The target is a DUF190 domain-containing protein from Alphaproteobacteria.

Target sequence: MTTLNETEGEILTFWTQQDRMHGHQPLGQWLFGEIERHGIEGATLSGGLIGRGHDGMTHAMTLMDVAGQPLQITVIASTEKIDRLLTALSGRNLALFYSRTPARFATL

Starting antibody Fv, numbered sequentially along each chain: VH: QVQLQESGAGLVKPSETLSLTCGVAGGSVSGHNSSWIRQPPGKGLEWIGEILSTGKTKYNPSLKSRVTISVDTSKSQFSLKLSSVTAADTAVYYCARLDEDGETVELREYWGQGTLVTVSS VL: DIQMTQSPSILSASVGDRVTITCRASQSIRLLLAWYQQKPGKAPTLVIYDADNLASGVPSRFSGTESGTEFTLTISSLQPDDFATYYCQQKYGLSSTFGQGTKLEIK

Co-folded model of the target and the binder:
Amino acid sequence: MTTLNETEGEILTFWTQQDRMHGHQPLGQWLFGEIERHGIEGATLSGGLIGRGHDGMTHAMTLMDVAGQPLQITVIASTEKIDRLLTALSGRNLALFYSRTPARFATL
Amino acid sequence: QVQLQESGAGLVKPSETLSLTCGVAGGSVSGHNSSWIRQPPGKGLEWIGEILSTGKTKYNPSLKSRVTISVDTSKSQFSLKLSSVTAADTAVYYCARLDEDGETVELREYWGQGTLVTVSS
Amino acid sequence: DIQMTQSPSILSASVGDRVTITCRASQSIRLLLAWYQQKPGKAPTLVIYDADNLASGVPSRFSGTESGTEFTLTISSLQPDDFATYYCQQKYGLSSTFGQGTKLEIK
Repeated sequence: MTTLNETEGEILTFWTQQDRMHGHQPLGQWLFGEIERHGIEGATLSGGLIGRGHDGMTHAMTLMDVAGQPLQITVIASTEKIDRLLTALSGRNLALFYSRTPARFATL
Repeated sequence: QVQLQESGAGLVKPSETLSLTCGVAGGSVSGHNSSWIRQPPGKGLEWIGEILSTGKTKYNPSLKSRVTISVDTSKSQFSLKLSSVTAADTAVYYCARLDEDGETVELREYWGQGTLVTVSS
Repeated sequence: DIQMTQSPSILSASVGDRVTITCRASQSIRLLLAWYQQKPGKAPTLVIYDADNLASGVPSRFSGTESGTEFTLTISSLQPDDFATYYCQQKYGLSSTFGQGTKLEIK
């Protein structure tokens, strides 16, 4: 049996928090929509309990307040699709911290 | 509120370099995608290229070997250089910038009024 | 490279008419298409972005739709100010391309 039919691409991760807005919509929800519009069908929204962001501030979710919950949005896609998404997001003044990691992916 | 204005020589000799600057008033050039488009007289629009807020450039493949787009944040300007021009490069040149409305987050583009550049001996 | 074919090249219509202009892409561009209006001697202005979103300040009589690789700009009730040349632009590829334009004329 030969090499699996895998696509070379990347894991793209955005870090933000629950209470960030883009217009009248939570930033995470808006970003989820943009990911889909650019042909990236798989994305995961993850919440953290506590984190220190690139801004140097500690963000935490508590039983009394979920607004500070750290959020990650993770996508896996080809490098070309990730480049198109980041191009579309550029110039929007999002100040959105992200990372890219090489990956291979497929569906069984 | 944002205004874009092209400037540069309106007459360029064949084989020389066409050089244009787009001045941005009423806002910063940082954080925006900026583009150049041209329109030969009586003809349609042709995308030349753009420079993204990240500094990455994208160019029309038919022009790529001759085109450079750059940004000068200290002067609130971005620029186009097109080398080795011929009469086929005679056109109205437009600069443009993509913006997002701060409240509605709807997109809008600001365009300069355009400048005619003629390539002639 | 991705080619954009507009039709018709010239469209004659009267005030109050419903008009449609079509762009067809040579391959999938998802929803990454813009529509522009240009009047003689003026720079183009953005009308529609991402296939169906109105640009800031554009009247609601303008709308965009998509079906596969075919994109349509519709003006529901043509006004005198709407006579102009219209261009589509794909923003999907590594480079962008415009359609060749549709001149919308009175009559």

All structures and outcomes here are predicted by computer models, and none has been checked in the laboratory.

## Step 1: VH Leu107

What does changing VH Leu107 to Tyr, in CDR-H3, do to the starting design?

The variant is inferior by the score, so the start remains the parent, the best design so far. The leucine rests against target Arg92, whereas the tyrosine variant has no reliable binding pose. The larger ring may fit poorly here.

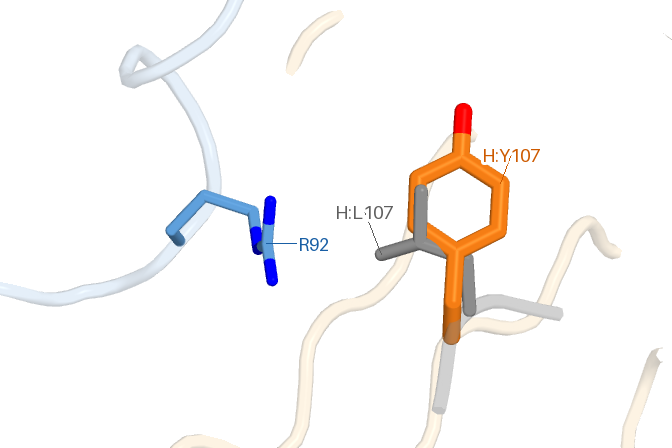
VH Leu107 to Tyr is overlaid on the parent's pose near target Arg92, with the old side chain gray, the new one orange and the target blue. In every panel, a dashed line is a polar contact in that particular model; a bond that most other predictions lack is treated as absent in the text.

## Step 2: VH Glu100

How does VH Glu100 to Tyr, also in CDR-H3, fare?

It is inferior by the score and is dropped. The glutamate hydrogen-bonds to target His22 and lies against target Arg92, forming a salt bridge. With tyrosine the complex cannot be modelled confidently, plausibly because a neutral ring cannot supply that charge pairing.

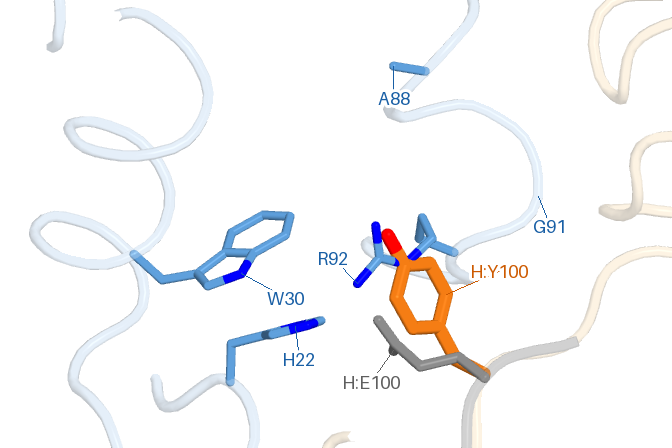
VH Glu100 to Tyr is overlaid on the parent's pose near target His22 and Arg92.

## Step 3: VL Leu32

What follows from VL Leu32 to Phe in CDR-L1?

This design is superior by the score and becomes the parent. Leucine contacts target His38, while phenylalanine spans both His38 and Arg37. VL Arg30 also gains a hydrogen bond to the target's Arg37 backbone and contact with its His38, although VL Asp50 stops packing against that arginine. The broad ring probably seats the loop better on the helix.

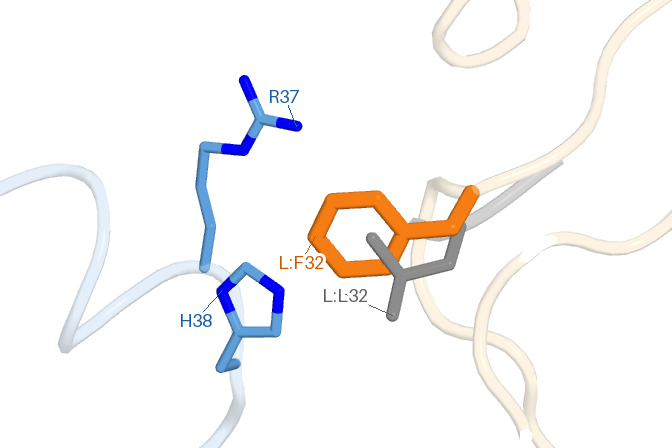
VL Leu32 to Phe is shown with target Arg37 and His38.

## Step 4: VH Leu107 and VL Arg30

What if VH Leu107 to Gln is paired with VL Arg30 to Thr in CDR-L1?

By the score the pair is inferior, and the parent stays. VH Leu107 now only grazes target Arg92, but VL Arg30 hydrogen-bonds to the target backbone at Glu36 and Arg37 and lies against His38 and Gly39. The variant's placement is uncertain, and this step cannot apportion the loss between the replacements.

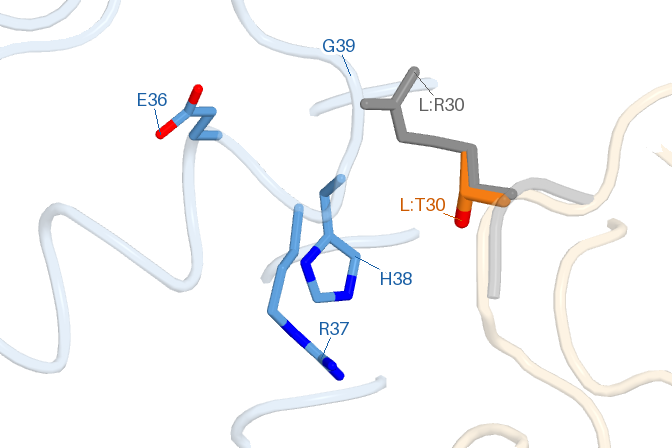
VL Arg30 to Thr is shown with target Glu36 through Gly39.

## Step 5: VL Gly93

How does VL Gly93 to Asp in CDR-L3 compare with the parent?

It proves superior by the score and is carried forward. Glycine scarcely reaches target Arg84, and aspartate sits near target Glu80, a like-charge pairing that does not explain the gain. Neighboring VL Leu94 now packs against target Arg84, so the benefit may come from a change in loop shape.

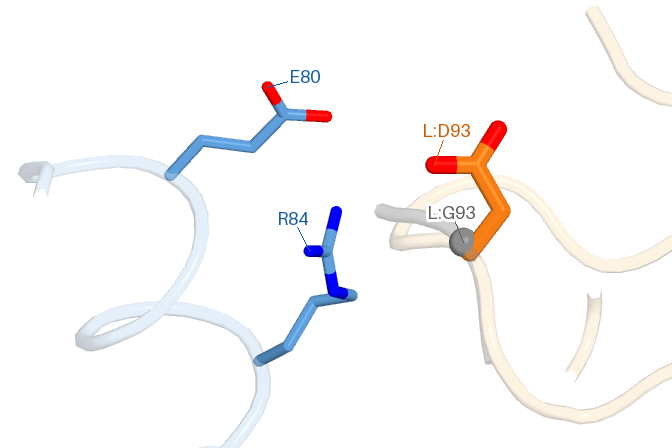
VL Gly93 to Asp appears with target Glu80 and Arg84.

## Step 6: VL Leu31

What is the effect of VL Leu31 to Glu in CDR-L1?

The result, superior by the score, is the new parent. Both side chains lie against target Arg37, but glutamate adds a salt bridge. It likely suits the site because its carbon stem preserves packing while its tip complements the positive charge.

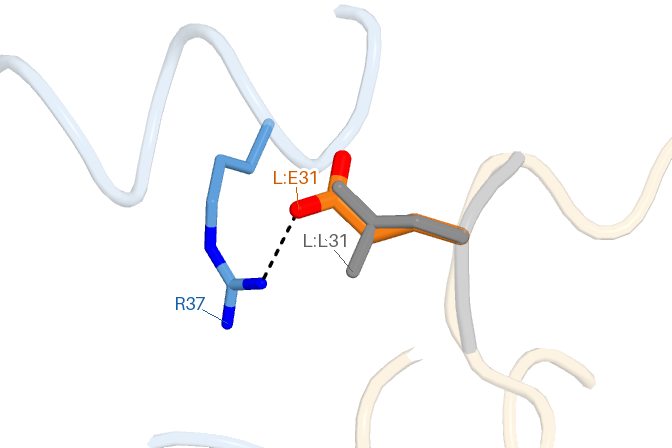
VL Leu31 to Glu is shown beside target Arg37.

## Step 7: VL Arg30

What happens when VL Arg30 to Asp reverses a charge in CDR-L1?

The variant is far inferior by the score and is discarded. Arginine hydrogen-bonds to the backbone of target Glu36 and Arg37 and packs along Arg37 through Gly39. Aspartate holds no lasting contact, probably because it is short and cannot donate those bonds. VH Leu52 also loses touch with target Ser90.

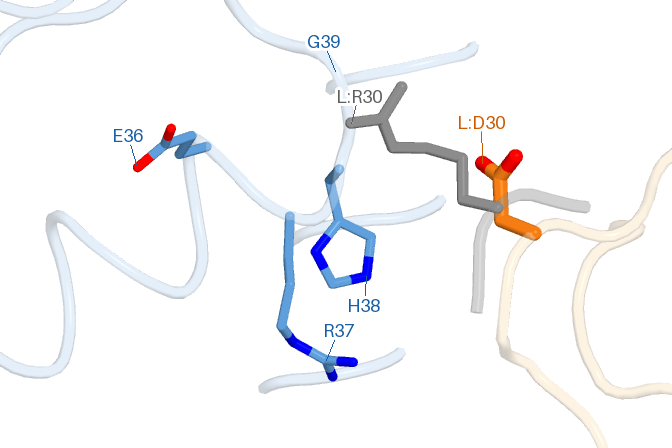
VL Arg30 to Asp appears with target Glu36 through Gly39.

## Step 8: VL Tyr92

How does the design respond to VL Tyr92 to Phe in CDR-L3?

It is about level by the score, so tyrosine stays. Removing the hydroxyl costs a hydrogen bond to target Arg84, but the ring still rests on that residue, suggesting that packing matters more. Elsewhere, VH Lys58 loses its packing against target Thr87.

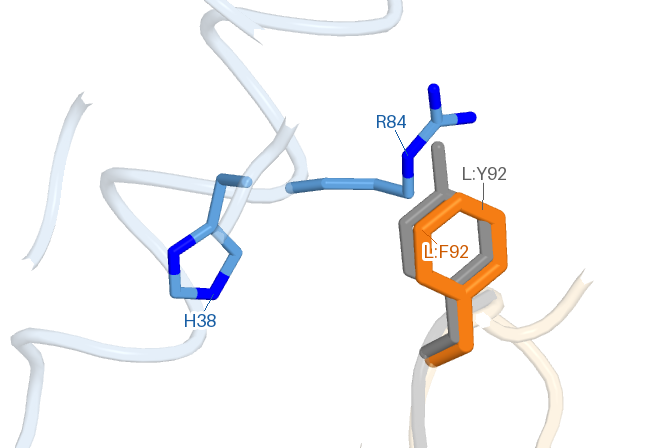
VL Tyr92 to Phe is shown with target His38 and Arg84.

## Step 9: VL Phe32

What does the reversion VL Phe32 to Leu do in this parent?

Leucine is inferior by the score, and phenylalanine is kept. The leucine still meets target Arg37 and His38 and even reaches Arg84. However, VL Arg30 loses its hydrogen bond to the target's Arg37 backbone and its packing against Arg37 and His38, which suggests that the ring works partly by supporting VL Arg30.

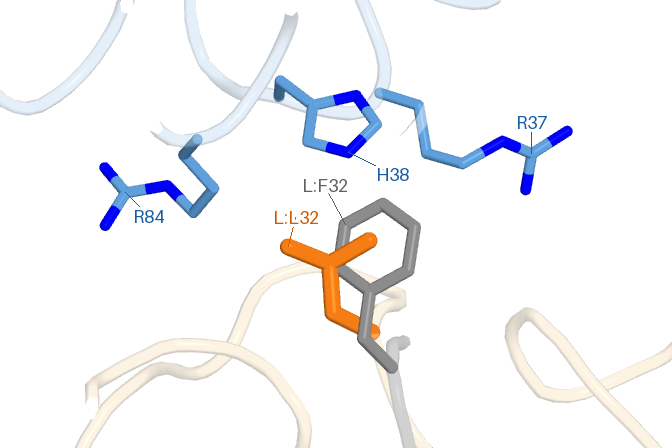
VL Phe32 to Leu appears with target Arg37, His38 and Arg84.

## Step 10: VH Glu103 and VL Arg30

What comes of combining VH Glu103 to Ser, in CDR-H3, with VL Arg30 to Asp?

The combination is far inferior by the score, and neither is retained. In the parent, VH Glu103 only brushes target Gly23 and His24, while VL Arg30 grips the helix end. No dependable pose emerges for the variant. The aspartate alone causes a large drop in step 7, so the serine's effect is unknown.

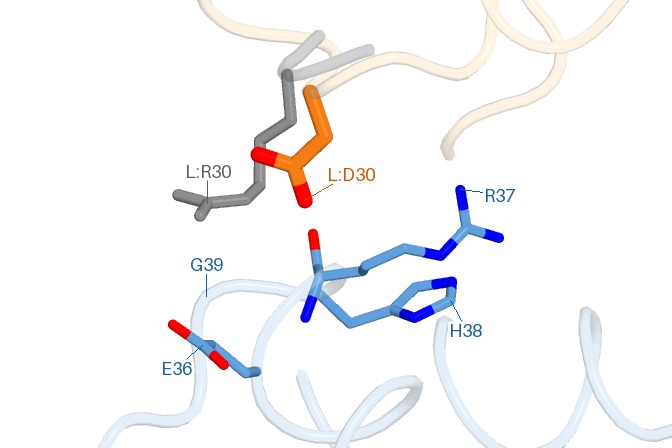
VL Arg30 to Asp is overlaid on the parent's pose near target Glu36 through Gly39.

## Step 11: VL Arg30

How does VL Arg30 to Thr fare on its own?

By the score it is far inferior, leaving the parent unchanged. The arginine's backbone bonds to target Glu36 and Arg37 give way to a complex with no trustworthy placement. Since threonine is neutral, an added negative charge is unlikely to be the whole explanation for step 7.

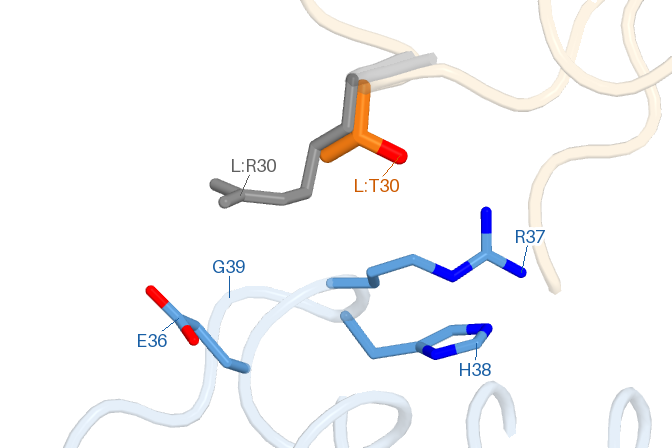
VL Arg30 to Thr is overlaid on the parent's pose near target Glu36 through Gly39.

## Step 12: VH Gly31

What does VH Gly31 to His do in CDR-H1?

The two designs are comparable by the score, and glycine remains. It skims target Gly91, Arg92 and Asn93, whereas histidine settles against Asn93. There seems to be room for a side chain, but little reward.

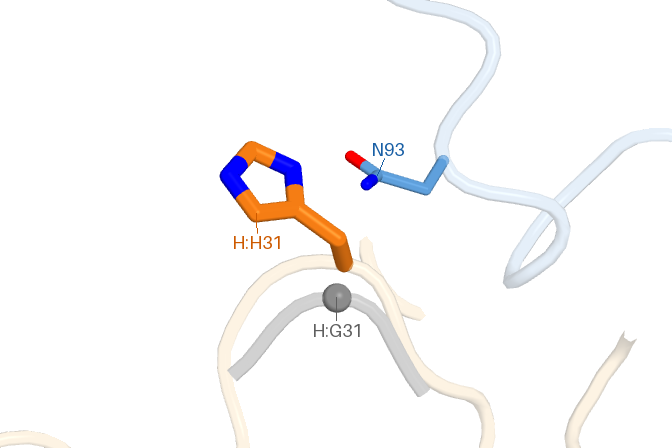
VH Gly31 to His is shown beside target Asn93.

## Step 13: VH Glu103

What happens when VH Glu103 to Asp shortens a CDR-H3 side chain?

Little changes by the score, and the parent stands. Either acid makes only glancing contact with target Gly23 and His24, so the position appears peripheral.

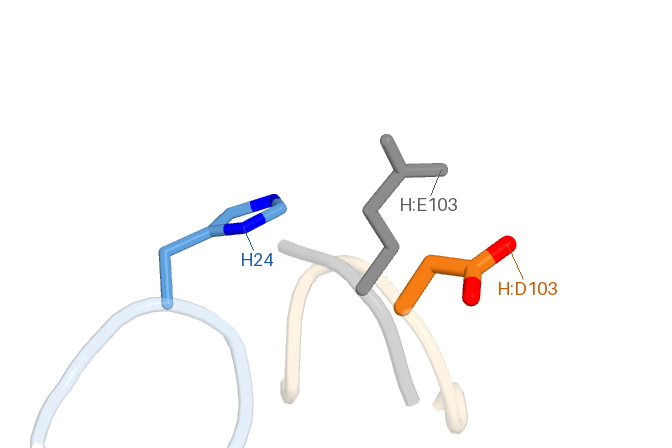
VH Glu103 to Asp is shown beside target His24.

## Step 14: VL Arg30

Where does VL Arg30 to Gly rank?

It is far inferior by the score and is set aside. The side chain that reaches target Glu36 through Gly39 is gone, and the predicted pose is unreliable. Aspartate, threonine and glycine all fall well short, pointing to a need for arginine's length and hydrogen-bond donors.

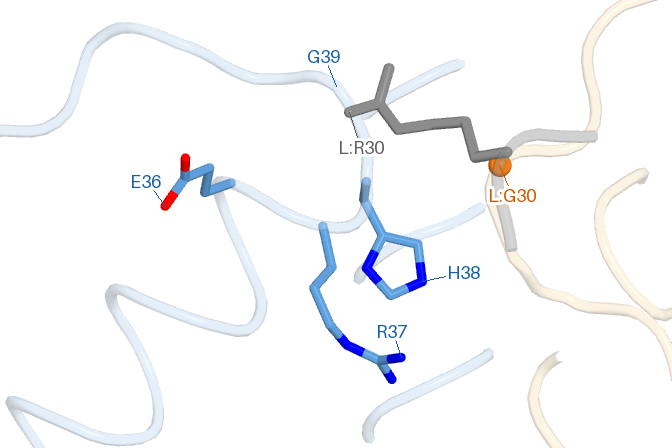
VL Arg30 to Gly is overlaid on the parent's pose near target Glu36 through Gly39.

## Step 15: VH Lys58 and VL Tyr92

What results from VH Lys58 to Asn, in CDR-H2, together with VL Tyr92 to Phe?

The pair is superior by the score, and both enter the parent. Lysine leans on target Thr87, which asparagine hardly reaches. Phenylalanine keeps the packing against target Arg84 without the hydrogen bond. Meanwhile, VH Asn33 and VH Ser53 gain hydrogen bonds to target Ser90, perhaps because VH settles differently. Phenylalanine alone is neutral in step 8, so the gain likely needs the asparagine, by itself or in combination.

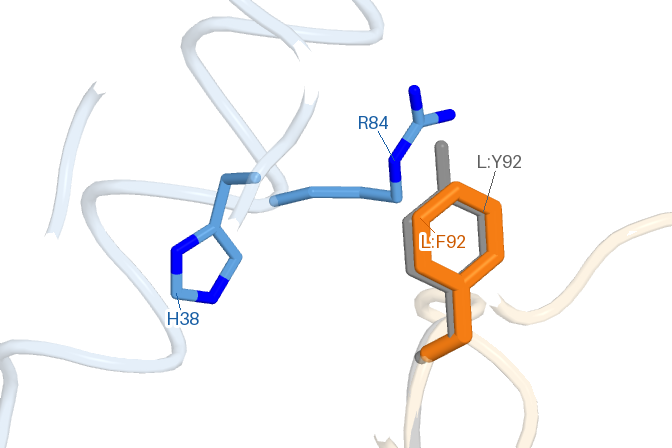
VL Tyr92 to Phe appears with target His38 and Arg84.

## Step 16: VH Ser53

How does VH Ser53 to Gln in CDR-H2 compare?

It roughly ties by the score, so serine is kept. Both residues make backbone-mediated hydrogen bonds with target Ser90 and Gly91. Glutamine trades a further bond to target Ser90 for packing, apparently an even exchange.

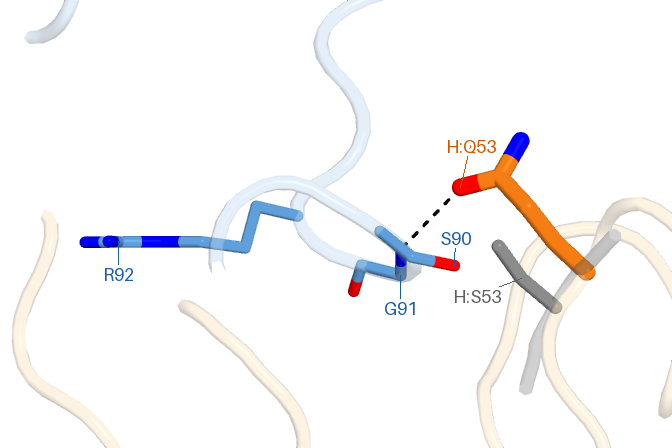
VH Ser53 to Gln is shown with target Ser90, Gly91 and Arg92.

## Step 17: VH Gly31 and VL Phe32

What is the outcome of VH Gly31 to Leu with VL Phe32 to Leu?

This variant is inferior by the score and is not adopted. VH Leu31, like glycine, only skirts the target loop around Gly91. VL Leu32 keeps target His38 but loses Arg37, and VL Arg30 no longer packs against target His38. Step 9 suggests that losing the ring could suffice to explain the drop, which occurs despite new hydrogen bonds from VH Asn33 and VH Asn58 to target Thr87.

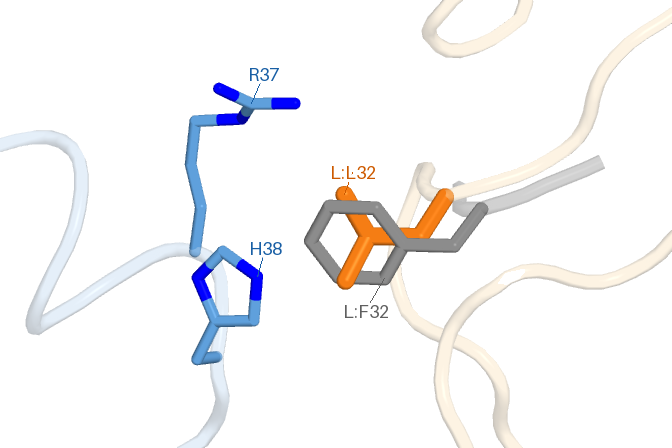
VL Phe32 to Leu appears with target Arg37 and His38.

## What the predictions favor

The best design overall comes from step 15: VH: QVQLQESGAGLVKPSETLSLTCGVAGGSVSGHNSSWIRQPPGKGLEWIGEILSTGKTNYNPSLKSRVTISVDTSKSQFSLKLSSVTAADTAVYYCARLDEDGETVELREYWGQGTLVTVSS VL: DIQMTQSPSILSASVGDRVTITCRASQSIREFLAWYQQKPGKAPTLVIYDADNLASGVPSRFSGTESGTEFTLTISSLQPDDFATYYCQQKFDLSSTFGQGTKLEIK

It carries VH Asn58 and VL Glu31, Phe32, Phe92 and Asp93. By the score it is far superior to the start, and its interface is predicted with moderate confidence.

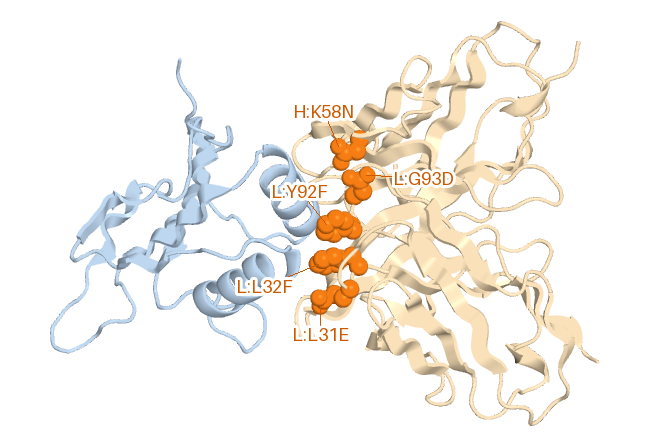
The final complex shows the target in pale blue and the binder in pale orange, with side chains that differ from the start as orange spheres.

At the target helix ending in Arg37 and His38, the predictions favor arginine at VL 30 to bond to the backbone, glutamate at VL 31 to join VL Asp50 in pairing with target Arg37, and an aromatic ring at VL 32. Target Arg84 is met by VL Leu94 and a ring at VL 92 whose hydroxyl is dispensable, with aspartate preferred over glycine between them.

On VH, they favor Glu100 against target His22 and Arg92, and polar side chains at 33 and 53 against target Ser90 and Gly91. VH Asn58 is favored alongside VL Phe92, while VH 31 and 103 tolerate the single replacements tried. The predictions argue against tyrosine at VH 100 or 107, leucine at VL 32 and, most strongly, a short residue in place of VL Arg30.